Scientist: What is the target?

Colleague: A Bro-N domain-containing protein from Bacteroidales, possibly just one domain of it. The site is mostly helical, with adjoining loops, and mixes hydrophobic and charged side chains. All structures and binding outcomes here are computed, not measured.

Scientist: The target sequence is: MSACEIADLLGVFSGKVNGQIKAIFKEGLLMETETVRRIRSEQGFVDLYSIEMITILSFRIATPQAKTLRRWIIDRLTEKNSSTSPMIVCYTLGKRYN

The starting design, a 78-residue minibinder, is: MNMSIRLILLALAGLAANGSDDYEEDLKTLSKALKEFAKNHKHSKKLKKLLSILKKSGGKPSKVAGEIKNIAKEILNN

How do they meet?

Colleague: Binder helix 1 lies against target Glu52, Thr55, Ile56 and Phe59, helix 2 against Arg70 and Ile74, and helix 4 against Glu27 through Leu29. Each variant edits the template, the best design so far, and is compared with it.

Scientist: Gain, loss or no change from L10A/E25P/D26N?

Colleague: A predicted loss. Shortening binder Leu10 in helix 1 gives up target Leu30 and Glu52, though it keeps Ile56 and picks up Thr55. The helix 2 edits remove salt bridges to target Arg71 and Arg70, and proline may strain the helix. Any of these could contribute.

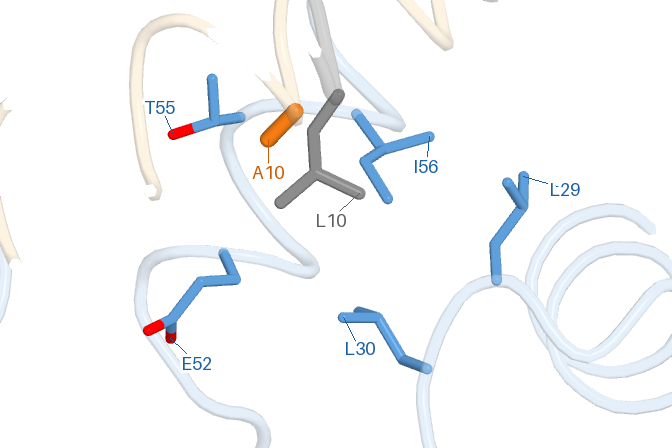
L10A beside target Leu30, Glu52, Thr55 and Ile56, with the old side chain gray, the new one orange and target residues blue. The close-ups each come from a single predicted structure, whose polar contacts are dashed; the text counts only contacts that most of the models share.

Scientist: Is binding gained or reduced with T29A?

Colleague: Neither; it's predicted to be about unchanged. Alanine in helix 2 still rests on target Ile74, so threonine's extra atoms seem dispensable.

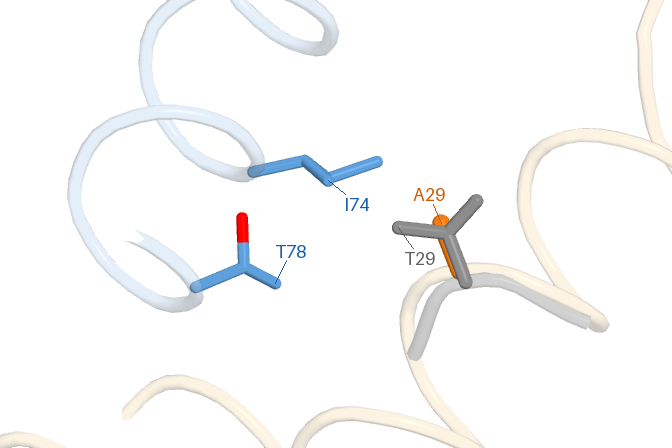
T29A beside target Ile74 and Thr78.

Scientist: M3I/E25Q/L30A: keep or toss, binding-wise?

Colleague: Toss; predicted binding worsens sharply, and the binder can't be placed reliably. In the template, Met3 contacts target Glu52 and Pro86, Glu25 pairs with target Arg71, and Leu30 covers target Phe59 and Ile74. Lost hydrophobic packing is a plausible cause.

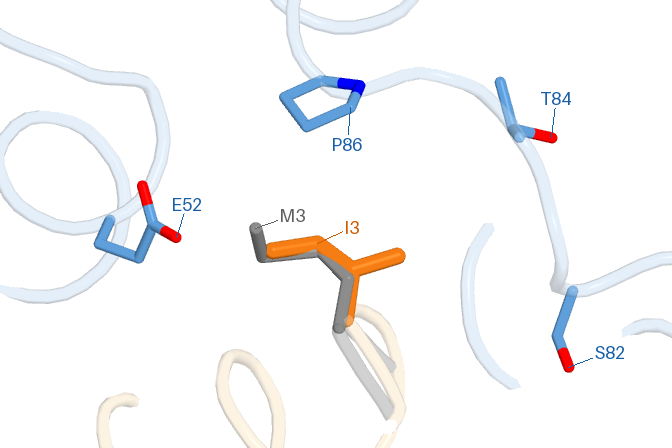
M3I near target Glu52 and Pro86.

Scientist: Gain, loss or no change from S4A?

Colleague: No real change is predicted. Both small side chains only graze target Leu77 from helix 1.

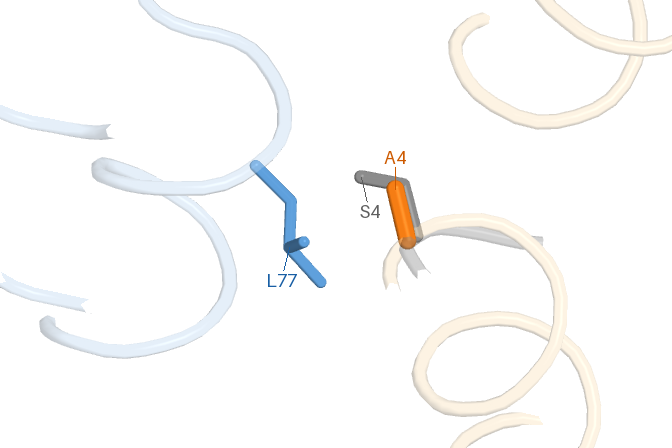
S4A near target Leu77.

Scientist: Is binding gained or reduced with I8F/G14A/L15V?

Colleague: Greatly reduced in the prediction, with no dependable docking. Along the template's helix 1, Ile8 skims target Leu77, Gly14 lies near target Ile56, Phe59 and Arg60, and Leu15 rests on that Phe59. Added bulk at 8 or 14 may crowd the interface, while valine may fall short.

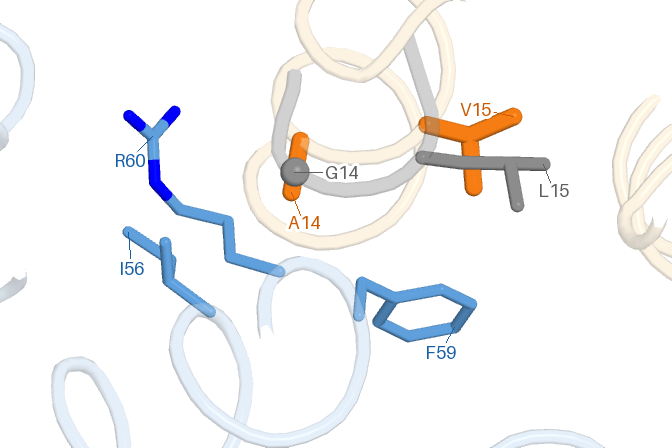
G14A and L15V near target Ile56, Phe59 and Arg60.

Scientist: E25D/L30F/F37L: keep or toss?

Colleague: Either; predicted binding is about the same. Binder Phe30 covers target Phe59 and Ile74 as leucine does, suggesting room for another large hydrophobe. Position 37 loses a faint contact with target Leu77, and the salt bridges to target Arg70 and Arg71 both go. The template stays.

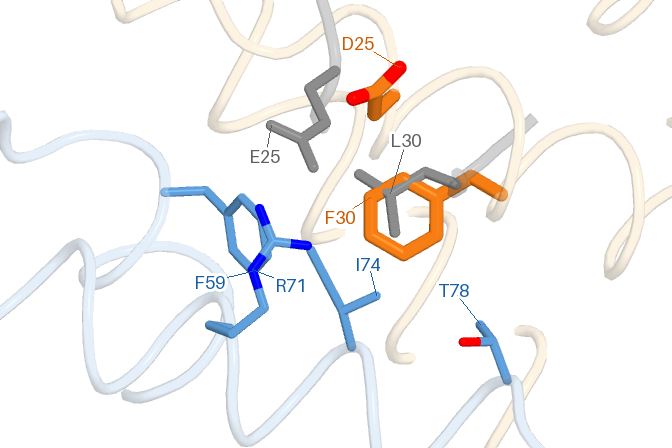
L30F and E25D near target Phe59, Arg71 and Ile74.

Scientist: Gain, loss or no change from R6K?

Colleague: Essentially no predicted change. Lysine preserves helix 1's salt bridge to target Glu52, so either positive side chain seems to serve.

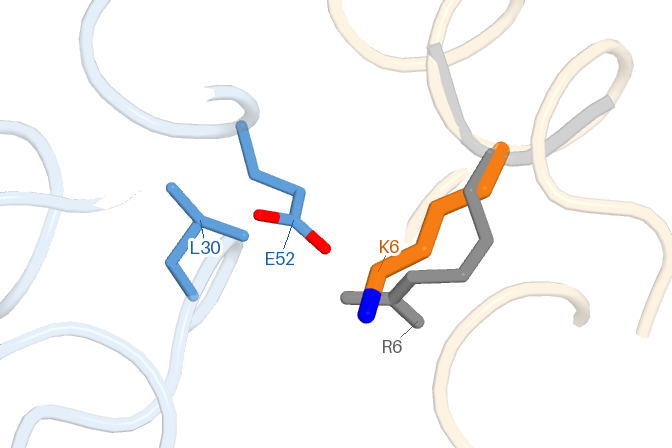
R6K beside target Leu30 and Glu52.

Scientist: Is binding gained or reduced with Y23I/T29A/K69I/K73R?

Colleague: Gained, by prediction, so this becomes the template. In helix 4, Ile69 trades a salt bridge with target Glu27 for packing on target Leu29, while Arg73 keeps the hydrogen bond to that glutamate's backbone. Binder Ile23 and Ala29 touch the target only lightly. Matching leucine with another hydrophobe may help, but no edit is isolated.

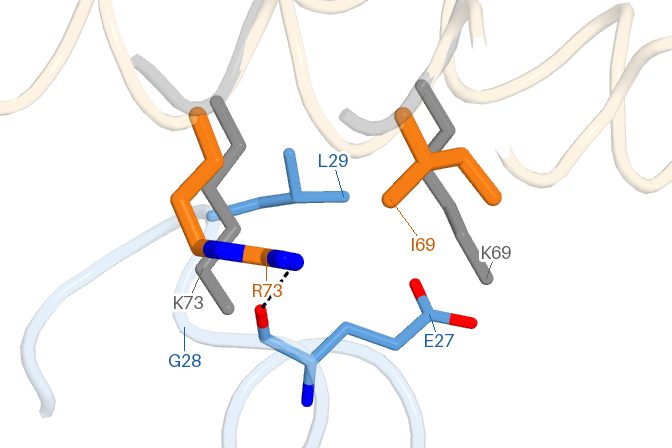
K73R and K69I beside target Glu27, Gly28 and Leu29.

Scientist: A11E/N18F/R73L: keep or toss?

Colleague: Toss; predicted binding falls steeply, leaving no trustworthy pose. Binder Ala11 sits against target Phe59, where a buried charge would probably be costly. Binder Asn18 and Arg73 hydrogen-bond to the backbone of target Phe59 and Glu27, respectively, which their replacements' side chains cannot do.

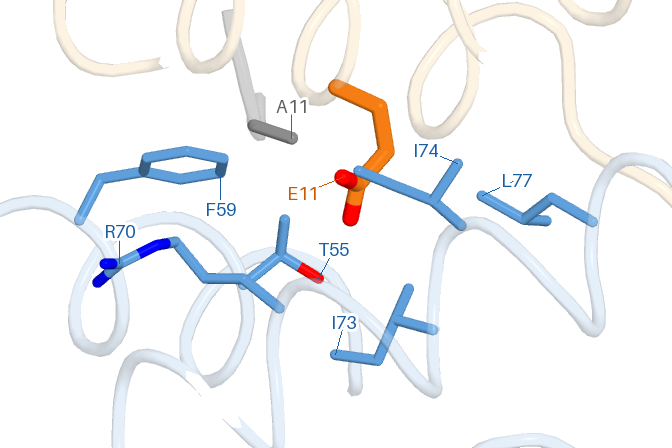
A11E among target Thr55, Phe59, Ile73 and Leu77.

Scientist: Gain, loss or no change from S4A/I5L/S52R?

Colleague: A predicted gain, and all three carry forward. The contacts don't explain it: binder Ala4 still grazes target Leu77, and Leu5 in helix 1 and Arg52 in helix 3 make no lasting target contact.

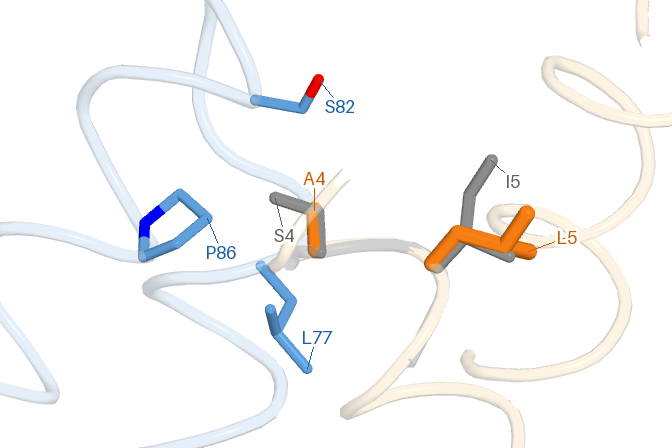
S4A and I5L near target Leu77, Ser82 and Pro86.

Scientist: Is binding gained or reduced with A4Y/L15I/E25K/D26E?

Colleague: Reduced, the prediction says, despite new contacts. Binder Tyr4 lies on target Leu77 and Pro86 and hydrogen-bonds to the backbone of target Thr84. Binder Ile15 retains target Phe59, Glu26 retains its salt bridge to target Arg70, and Lys25 loses a slight touch on target Arg71. These contacts don't account for the decline.

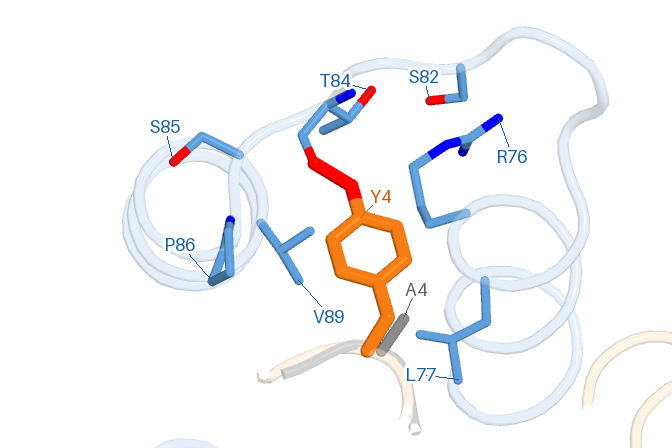
A4Y near target Leu77, Thr84 and Pro86.

Scientist: A29T/I69K/R73K: keep or toss?

Colleague: Toss; predicted binding worsens. These reversions restore binder Lys69's salt bridge to target Glu27 and Thr29's packing on target Ile74. Since T29A alone made little difference, the benefit probably lies with binder Ile69, Arg73 or both.

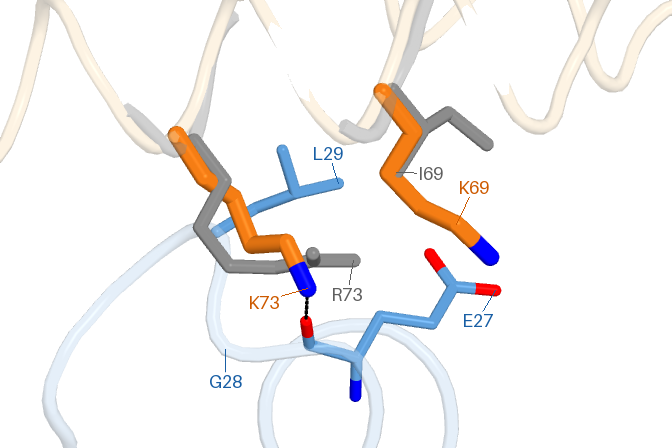
R73K and I69K beside target Glu27, Gly28 and Leu29.

Scientist: Gain, loss or no change from I53V?

Colleague: No appreciable change is predicted. Neither side chain at this helix 3 position engages the target.

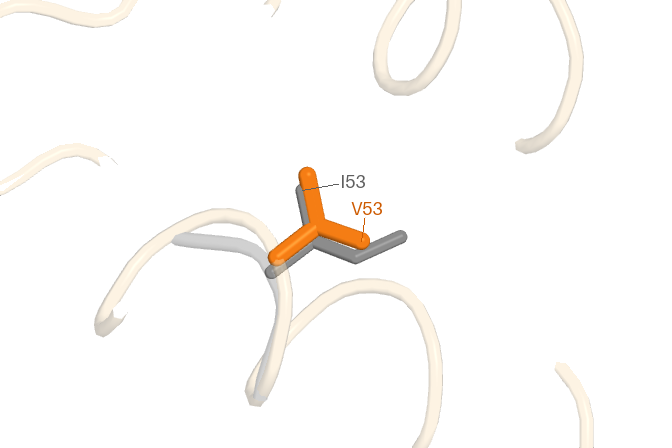
I53V, with no target residue close enough to draw.

Scientist: Is binding gained or reduced with E25D/H41D/A65R?

Colleague: A gain is predicted, making this the template. Arg65 in helix 4 reaches target Glu27, forming a salt bridge that alanine cannot, although it also nears the like charge of target Arg60. Binder Asp25 and the loop residue Asp41 make no steady target contact. The bridge is a plausible but unproven cause.

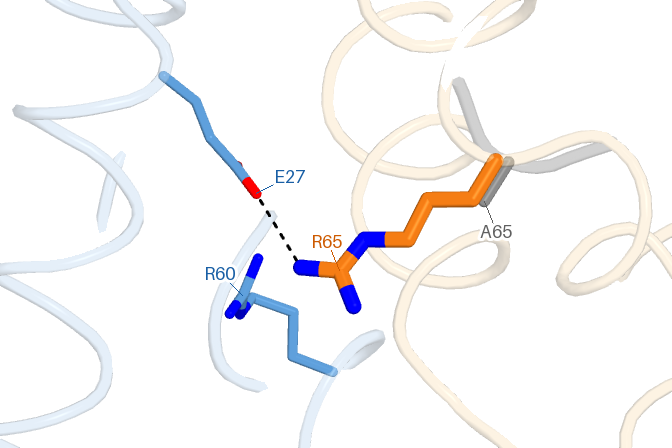
A65R beside target Glu27 and Arg60.

Scientist: L7K/L10V/A11Y: keep or toss?

Colleague: Toss; predicted binding is far worse, and the binder shifts. Lys7 abandons leucine's contacts with target Glu52, Thr55 and Leu77, Val10 loses target Leu30 and Glu52, and Arg6 loses its salt bridge. Binder Tyr11 spreads across target Thr55, Phe59 and their neighbors, perhaps pushing helix 1 out of place.

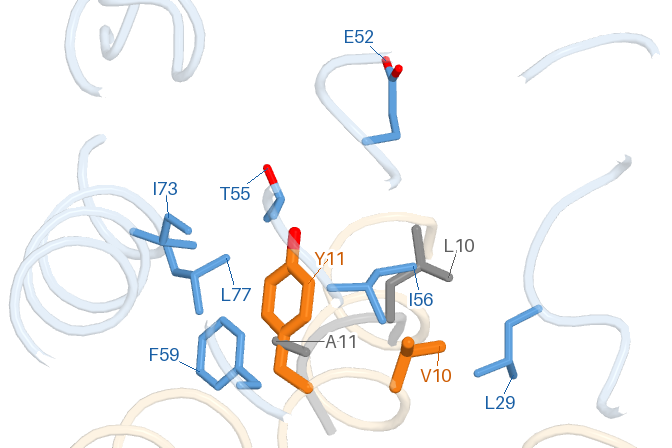
A11Y and L10V among target Glu52, Thr55, Ile56 and Phe59.

Scientist: Gain, loss or no change from D26Y?

Colleague: A large predicted loss. Tyrosine lies against target Phe59, Arg70 and Ile74 but forfeits the Arg70 salt bridge. Binder Asp22 also loses its bridge to target Lys67, and binder Leu30 loses target Phe59. The Arg70 bridge vanished at little cost in E25D/L30F/F37L, so disturbance of these neighbors probably matters too.

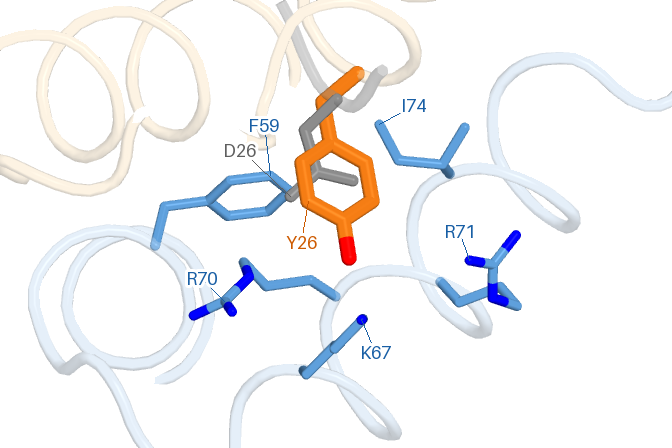
D26Y among target Phe59, Lys67, Arg70 and Ile74.

Scientist: Is binding gained or reduced with A17L/I23M/D26T/R73Q?

Colleague: Sharply reduced, as modelled. Binder Leu17 and Met23 keep their predecessors' contacts, and Gln73 still bonds to target Glu27's backbone. But binder Thr26 loses target Arg70 and Ile74, Arg65 loses its salt bridge, and Leu15 and Leu30 slip off target Phe59 and Ile74, respectively. The damage seems spread across the interface.

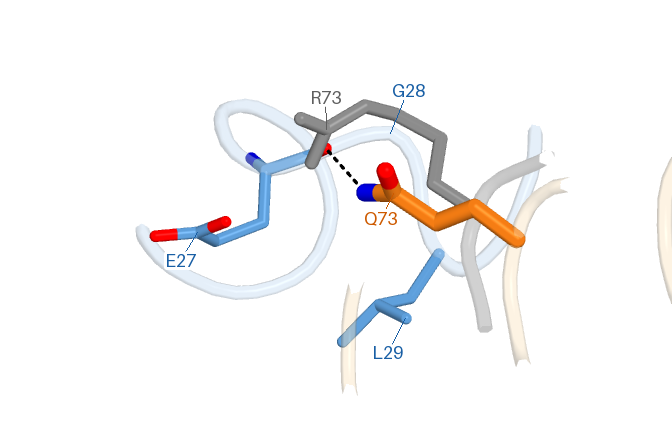
R73Q beside target Glu27, Gly28 and Leu29.

Scientist: M1S: keep or toss?

Colleague: Keep; predicted binding improves. Neither residue at the binder's N-terminus holds a target contact, so the contacts offer no explanation.

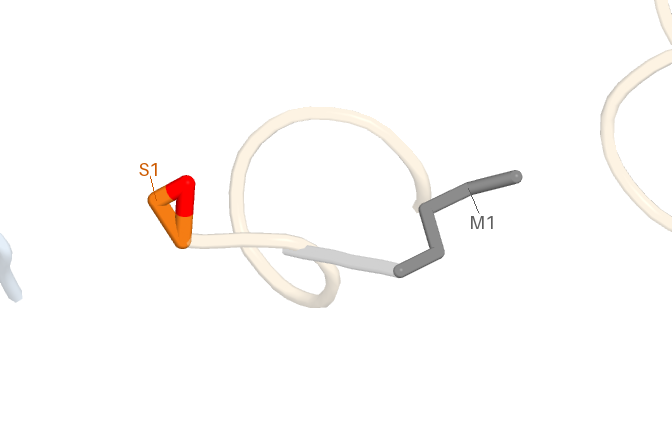
M1S, with the old binder laid onto the new pose and no target residue close enough to draw.

Scientist: Which design is best overall?

Colleague: That variant, predicted to bind far better than the start, with a confidently modelled interface. It carries M1S/S4A/I5L/Y23I/E25D/T29A/H41D/S52R/A65R/K69I/K73R.

Its sequence is: SNMALRLILLALAGLAANGSDDIEDDLKALSKALKEFAKNDKHSKKLKKLLRILKKSGGKPSKVRGEIINIAREILNN

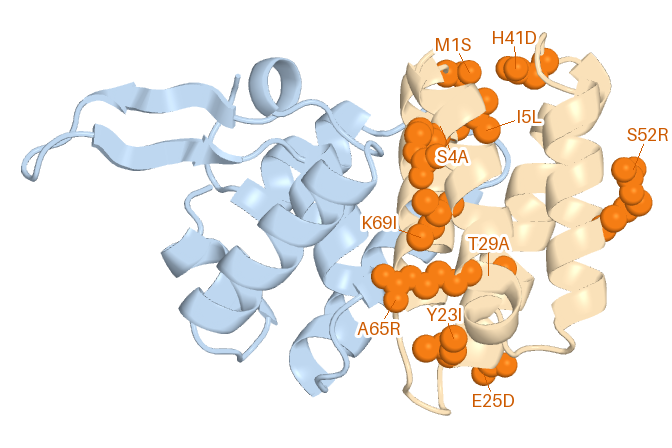
The whole final complex, with the target pale blue, the binder pale orange and side chains that differ from the start as orange spheres.

Scientist: So what does this target want from a binder?

Colleague: The predictions favor hydrophobic packing edged by polar contacts, though most evidence comes from grouped edits. Binder Met3, Leu7, Leu10 and Leu15 cover the surface from target Pro86 through Ile56 to Phe59. Leucine or phenylalanine at binder position 30 spans target Phe59 and Ile74, and positions 11 and 14 appear best kept small.

Around that core, the predictions favor arginine or lysine at binder position 6 for target Glu52, Asn18 for the backbone of target Phe59, and Asp22 and Asp26 for target Lys67 and Arg70. On helix 4, they favor Arg65, Ile69 and Arg73 against target Glu27 through Leu29.

They argue against shrinking the core leucines, placing charge at binder positions 7 or 11, and replacing Asp26, especially with tyrosine. Extra contacts alone don't ensure better predicted binding.